# Designing a minibinder against an Actinoplanes glycosyltransferase

The target is a glycosyltransferase family 2 protein from Actinoplanes.

Target sequence: MLISVVVPVYNEEHFLRACLDAILRQHEPVHEIVVVDNGSDDATPRILDEYAGRVTILHEPRRGVQHARNRGLDAATGDVLGRIDADTR

Starting binder: DEEEIEELESRLREMKDELARRRGEALRITFSIRPRKGEDNAELMKILLRFMLRAIEDILEELLEEAEEQ

Folding the sequences together gives this model.
């Protein structure tokens, strides 16, 4: 069984590191983590660079959570898909 | 195990309430799970559900620690 976790993100610099670290700390192996940056203009892109090599980073410049979700779901290759996102605005 | 899931969900609600008190605003974390190939497997979906709930618990713990440092 291959688990893919999709994380669409837009301007959530205070959530992102906690989220990725939590997924990476799980005892059950994850097949892939697909993070989709929906055109963030805060520290989100810089934080994502710290995870290069451990997560798949995609960019979706078209504003709208549905676009980022679709980009991540289309790229995911696992047997089951989990999606986590947050909204603090 | 359904009891473990219910305990996790109860703890997550408490942590979300505490985080909202410390920040003065609610943080909405949403998640969903689904099979990619359209095949339902209840046991695999339960494993993924537990995975997601534990990950959310860890997220909330980290955010609560950060809020205390502010």
């Amino acid at each position: 069984m291959l688990i893919s976790v999709v994380v669409p993100v837009y301007n959530e610099e205070h959530f992102l590191r906690a989220c990725l670290d939590a997924i990476l700390r799980q005892h059950e192996p994850v097949h892939e983590i697909v993070v989709v940056d929906n055109g963030s203009d805060d520290a989100t892109p810089r934080i994502l660079d710290e995870y290069a090599g451990r997560v798949t980073i995609l960019h979706e410049p078209r504003r709208g959570v549905q676009h980022a979700r679709n980009r991540g779901l289309d790229a995911a290759t696992g047997d089951v898909l989990g999606r986590i996102d947050a909204d603090t605005r | 195990d359904e009891e473990e899931i219910e305990e996790l969900e109860s703890r997550l609600r408490e942590m979300k309430d505490e985080l909202a008190r410390r920040r003065g605003e609610a943080l909405r974390i949403t998640f969903s799970i689904r099979p990619r190939k359209g095949e339902d497997n209840a046991e695999l979906m339960k494993i993924l559900l537990r995975f997601m709930l534990r990950a959310i618990e860890d997220i909330l713990e980290e955010l609560l620690e950060e809020a205390e440092e502010q």

Nothing here rests on measurement; all structures and effects are predicted.

## The binder's strand and the helix beside it

Step 1 applies S32E/I47V to the starting binder, our first reference. In the binder's strand, S32 hydrogen-bonds to target R83, partly backbone to backbone. In its second helix, I47 grazes target M1 and E28. With these swaps, binding is predicted to be maintained. E32 keeps the backbone bond and adds a salt bridge to R83, while V47 rests against M1. Exposed charge pairs compete with water, which may limit their value. The reference stays.

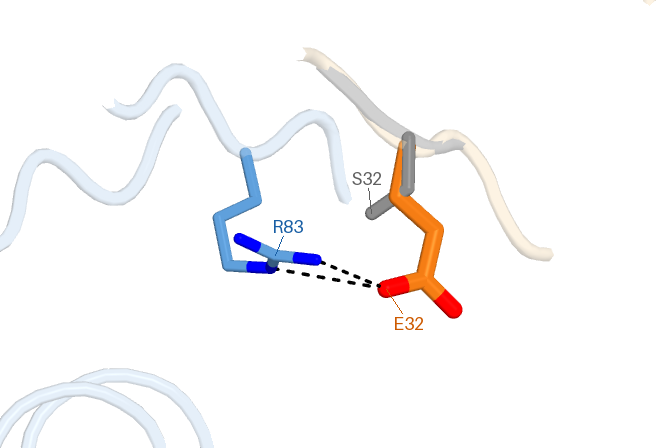
S32E beside target R83, with the old side chain gray, the new one orange and target residues blue. Dashes in these pictures mark polar contacts in a single prediction; the text goes by what most predictions agree on, which may be fewer bonds.

Step 2 is I29V/F31L, at strand positions that lie against target F15 and I84, respectively. Carrying these swaps, the modelled complex appears far less stable than the reference, and the binder cannot be placed reliably. Both side chains shrink, perhaps leaving the hydrophobic contact underfilled, but neither can be blamed alone.

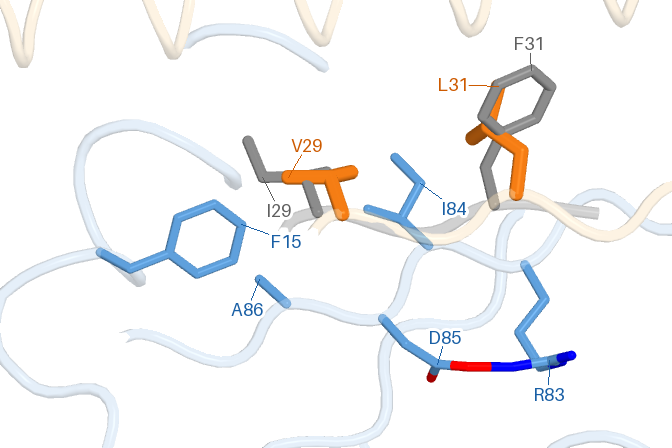
I29V/F31L with target F15, R83, I84, D85 and A86.

Step 3 makes the single swap I47R, where isoleucine skims target M1 and E28. The prediction is a much worse binder, with no dependable docking arrangement. Since valine was tolerated here, arginine's length or charge is the likely problem, despite the acidic E28 nearby.

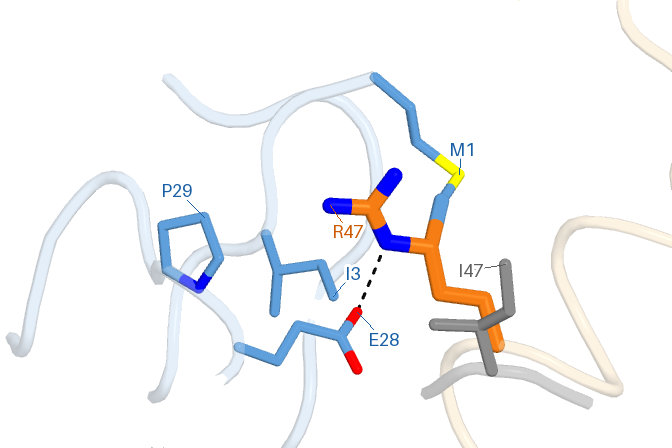
I47R with target M1, I3, E28 and P29.

Step 4 is L44D, at a helix position touching target M1. This binder is predicted to outperform the reference and replaces it. D44 still touches M1, and the gains appear along the strand: binder L27 reaches target A86, I29 reaches target I84, and T30 hydrogen-bonds to target R83. The binder may seat itself better, though the local contacts do not explain why.

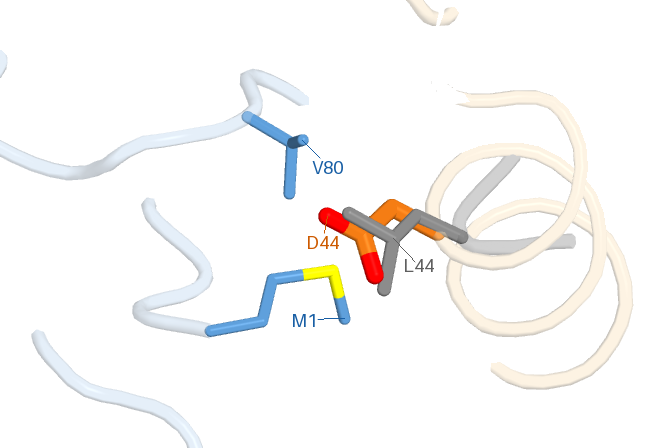
L44D with target M1 and V80.

Step 5 combines F31Y/I59T. Binder F31 contacts target I84, and helix residue I59 lies against target F15, A18 and C19. The variant is predicted to bind more avidly than the reference, and both swaps are kept. Y31 only brushes R83 and I84, while T59 retains all three partners. Binder L63 gains contact with F15, and D58 loses contact with target R25. The smaller threonine may let the helices settle together, but its share cannot be separated from the tyrosine's.

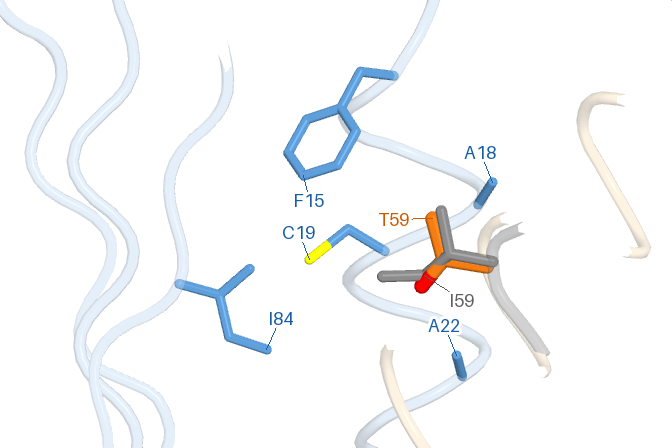
I59T with target F15, A18, C19, A22 and I84.

## The loop and the strand pairing

Step 6 is R36S, in the loop after the binder's strand. R36 hydrogen-bonds to the backbone of target T77, G78 and D79 and touches L81. According to the model, the swap leaves binding essentially unaffected, so it is not kept. S36 gives up T77 but still bonds to G78 and D79 and touches L81, and binder Y31 settles against target I84. The long, charged side chain seems dispensable.

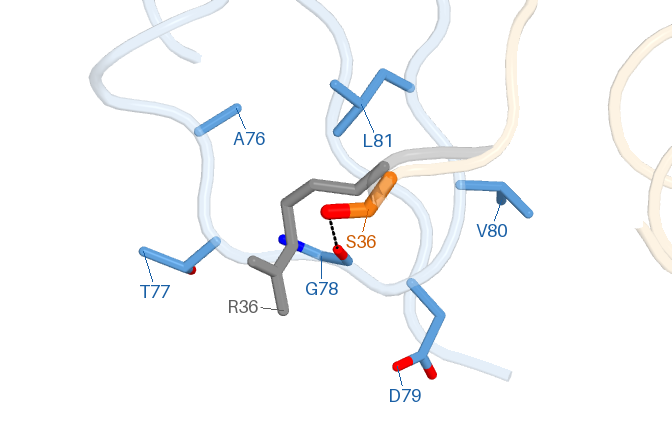
R36S with target residues A76 through L81.

Step 7 brings T30E/R34Q to the strand. T30 hydrogen-bonds to target R83 and D85, and R34 pairs with and leans on target L81. With both applied, computed binding is about the same, and the reference stands. Both backbone pairings survive. E30 forms a salt bridge with target R69 but sits near the like-charged D85, so attraction and repulsion may cancel. Q34 reproduces the arginine's contacts.

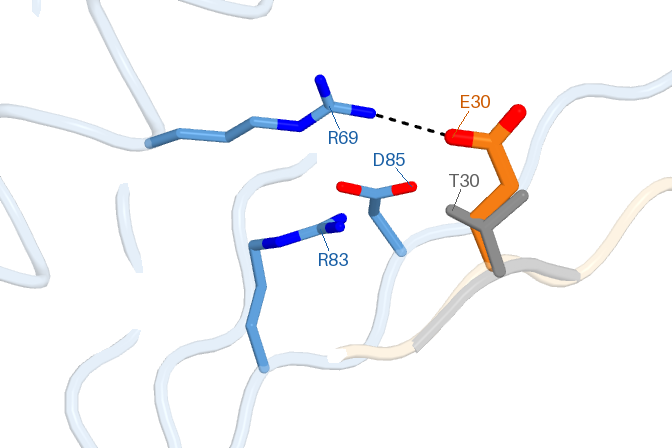
T30E with target R69, R83 and D85.

## The target's helix and the end of its strand

Step 8 is I29V/T59Y. Both binder residues touch target F15, and T59 also meets A18 and C19. The modelled complex appears far less stable than the reference. V29 leaves F15 and only grazes target D85, while Y59 keeps its partners and extends to target A86. Binder L27 loses A86, and R28 loses its salt bridge to target D87. The large ring may crowd the strand, although I29V has now appeared in two large losses and is equally suspect.

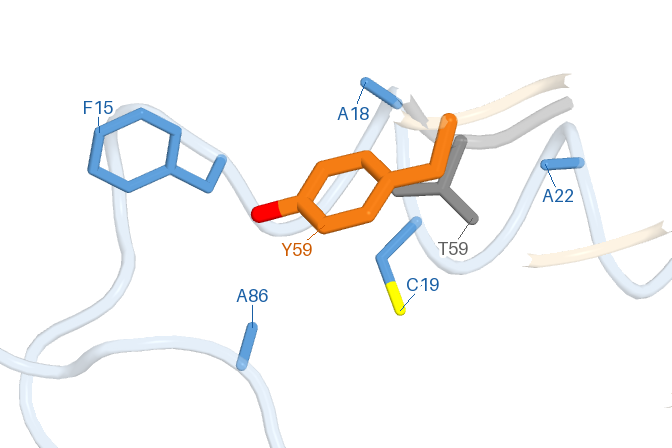
T59Y with target F15, A18, C19, A22 and A86.

Step 9 pairs L27V/D58N. L27, at the start of the binder's strand, contacts target A86 and T88; helix residue D58 touches target A22 and hydrogen-bonds to Q26. The predicted result is a worse binder. V27 has no lasting contact, and neighbouring binder residues lose interactions with target D87, T88 and R89. N58 touches target A22 and R25 but lacks the Q26 bond. Valine may be too short to secure the strand, though the lost helix bond could also matter.

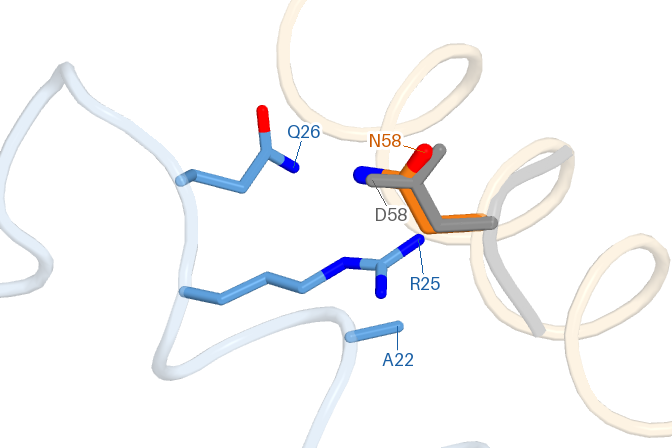
D58N with target A22, R25 and Q26.

## The hydrophobic patch beside the loop

Step 10 makes the swaps Y31R/S32T/M45A/L48A. Binder Y31 brushes target R83 and I84, S32 bonds to R83, M45 grazes target V80, and L48 rests on target I3 and V80. This binder is expected to underperform the reference. R31 scarcely reaches R83 and A45 loses contact, while T32 and A48 keep their partners. Binder T30 loses side-chain bonds to target R83 and D85, and L27 loses target A86. Replacing an aromatic ring with a positive charge near R83 is one possible cause among several.

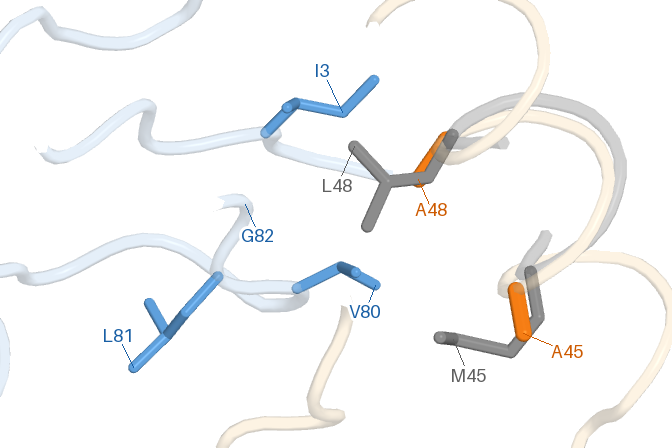
L48A/M45A with target I3, V80, L81 and G82.

Step 11 is R36M/L48Y. Binder R36 holds the target's T77–D79 loop and touches L81, while L48 contacts target I3 and V80. The variant is predicted to bind less avidly than the reference. M36 keeps the D79 backbone bond and touches V80 and L81, but lets go of T77 and G78. Y48 adds a hydrogen bond to the backbone of target M1, while binder I47 loses M1. Since serine could replace R36, the bulky tyrosine is a plausible culprit, though it is not tested alone.

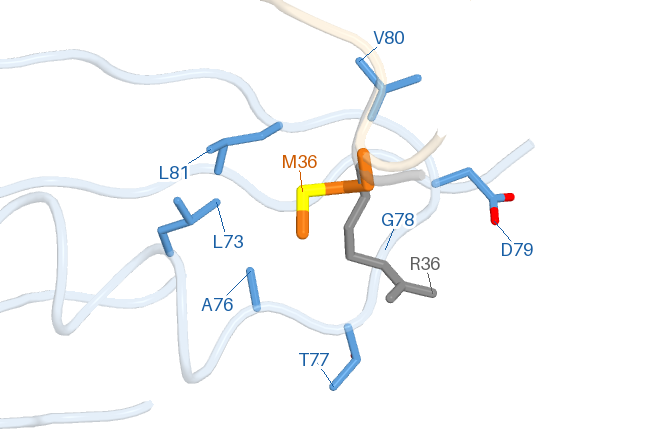
R36M with target L73 and A76 through L81.

## The ends of the strand and the helix face

Step 12 introduces L27W/R28W/R54F/A55L. Binder L27 contacts target A86 and T88, and R28 pairs with target D87, adds a salt bridge to it and lies against R89. R54 and A55 sit by target Q26. According to the model, these swaps sharply decrease binding, and no trustworthy complex emerges. So much added hydrophobic bulk may not fit, but the individual effects are unknown.

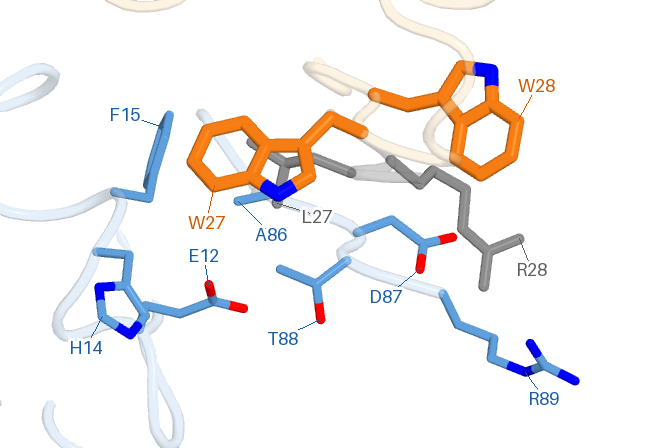
R28W/L27W with target E12, H14, F15 and A86 through R89.

Step 13 is S32Q/P35W/R54S/L63N. Binder S32 bonds to target R83, P35 skims target D79 and V80, R54 skims target Q26, and L63 covers target F15 and A18. With these applied, binding is expected to be much reduced. Q32 keeps its bonds, W35 contacts target M1 and V80, and S54 bonds to Q26. However, N63 makes only glancing contact, and the strand loses interactions with target R83, A86 and D87. Uncovering hydrophobic F15 or removing the rigid proline could outweigh the new contacts.

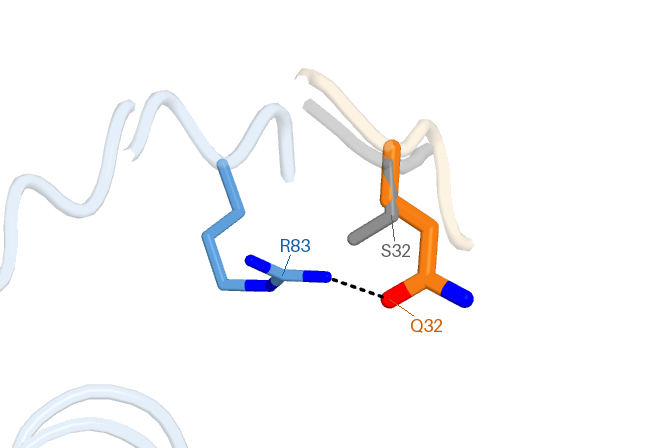
S32Q with target R83.

Step 14 changes only the binder leucine that meets target A86 and T88, making L27H. Carrying it, the modelled complex appears far less stable than the reference. H27 retains T88 but loses A86. Binder E25 also loses T88, and T30 loses its bond to target R83. This isolated swap suggests that leucine's shape and nonpolar character help seat the strand, consistent with the losses involving valine and tryptophan here.

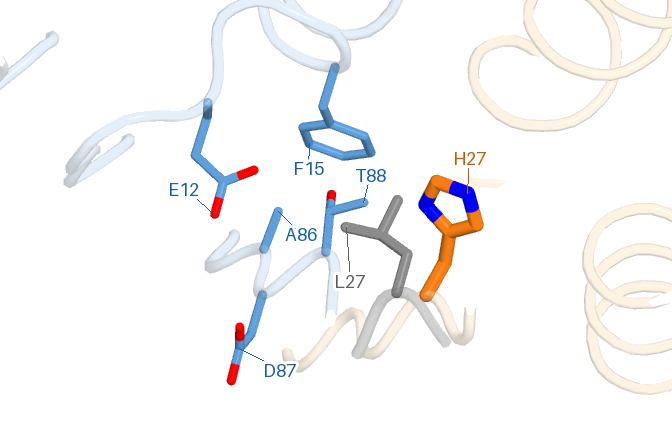
L27H with target E12, F15, A86, D87 and T88.

Step 15 is A26S/E66L. Binder A26, just before the strand, makes a backbone bond to target R89, and helix residue E66 grazes target H14. The change is predicted to be neutral and is not kept. S26 preserves the bond, L66 finds no stable partner, and binder E62 gains a salt bridge to target R25 while nearing the like-charged D21. Both swapped side chains seem peripheral.

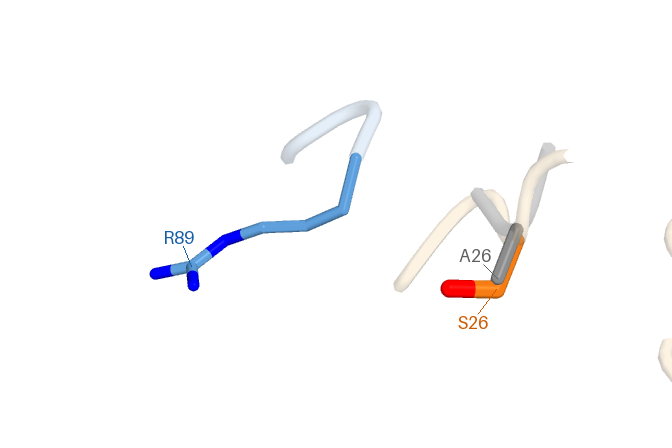
A26S with target R89.

Step 16 combines E25R/R34Q/R36L/L48A. Binder E25 touches target T88, R34 pairs with target L81, R36 holds the target's T77–D79 loop, and L48 contacts target I3 and V80. This binder is predicted to outperform the reference and takes its place. Binder R25 adds a hydrogen bond to the backbone of target R89, while Q34 and A48 keep their partners. L36 nestles against target A76, G78, V80 and L81, still bonding to D79, and binder K37 now bonds to T77 and D79. Both ends of the strand may be better secured, but no single swap earns the credit. L48A also appeared in step 10, so its earlier company may explain that loss.

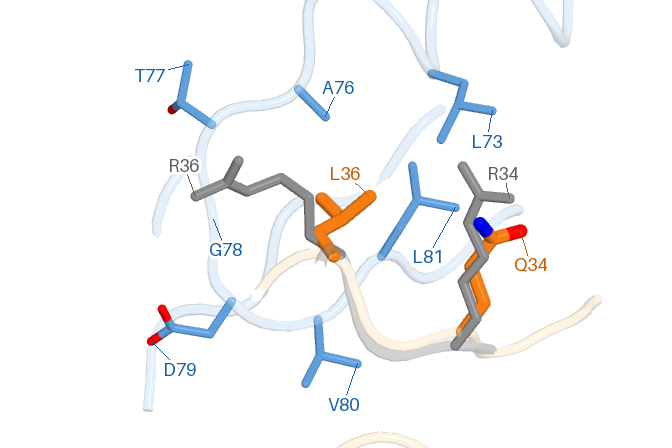
R36L/R34Q with target L73 and A76 through L81.

Step 17 is R28S/T30N. Binder R28 forms a backbone bond and a salt bridge with target D87, and T30 bonds to target R83 and D85. The variant is expected to bind about as well as the reference, which stays. S28 loses the salt bridge and N30 loses R83, but both backbone pairings remain, and N30 makes a further bond to D85. The backbone seems to matter more than these side chains.

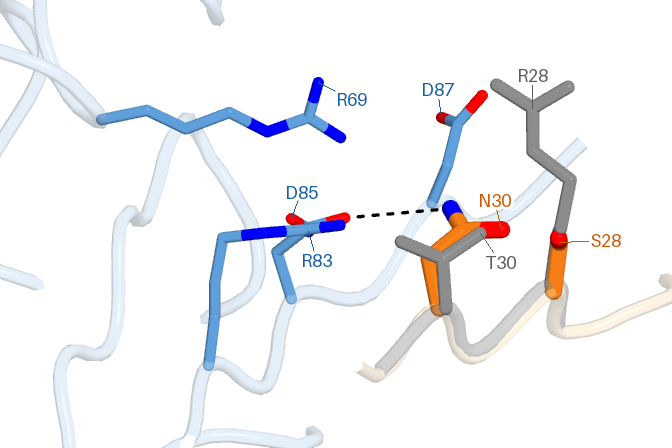
T30N/R28S with target R69, R83, D85 and D87.

## What this target wants from a binder

The best design comes from step 16 and carries E25R/F31Y/R34Q/R36L/L44D/L48A/I59T. It is predicted to bind far better than the start, and its interface is modelled with confidence.

Final binder: DEEEIEELESRLREMKDELARRRGRALRITYSIQPLKGEDNAEDMKIALRFMLRAIEDTLEELLEEAEEQ

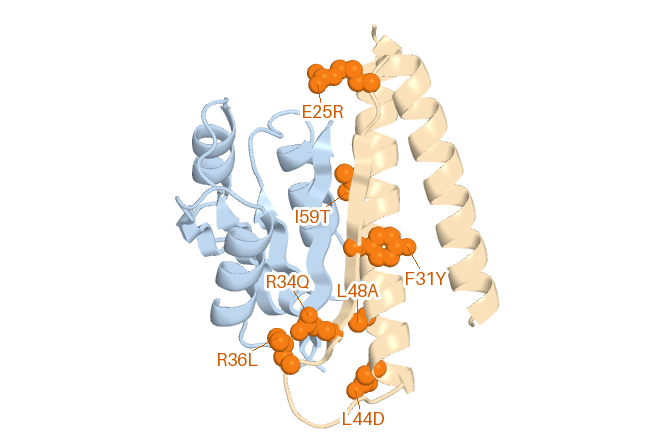
The whole final complex, with the target pale blue, the binder pale orange and side chains that differ from the start as orange spheres.

The predictions favor a binder strand whose backbone, at positions 26, 28, 30, 32, 34 and 36, pairs with target R89, D87, D85, R83, L81 and D79. Positions 28, 30, 32 and 34 accept various polar side chains, and added salt bridges bring no evident gain. Leucine at binder position 27, against target A86 and T88, has the clearest support. Isoleucine at 29 and an aromatic ring at 31 are favored on less direct evidence. At the strand's ends, the best combination has binder R25 reaching the target backbone and L36 meeting a largely nonpolar patch.

On the binder's helix, the predictions favor aspartate at 44 and a modest nonpolar residue at 47 beside target M1, a compact residue at 48, threonine at 59, and leucine at 63 over target F15. Binder F51 and M52 supply broad packing but were never varied. The clearest swaps to avoid are L27H and I47R. Shortening I29, placing large rings at 27, 48 or 59, and making 63 polar also look unfavorable, though each was tried only alongside other swaps.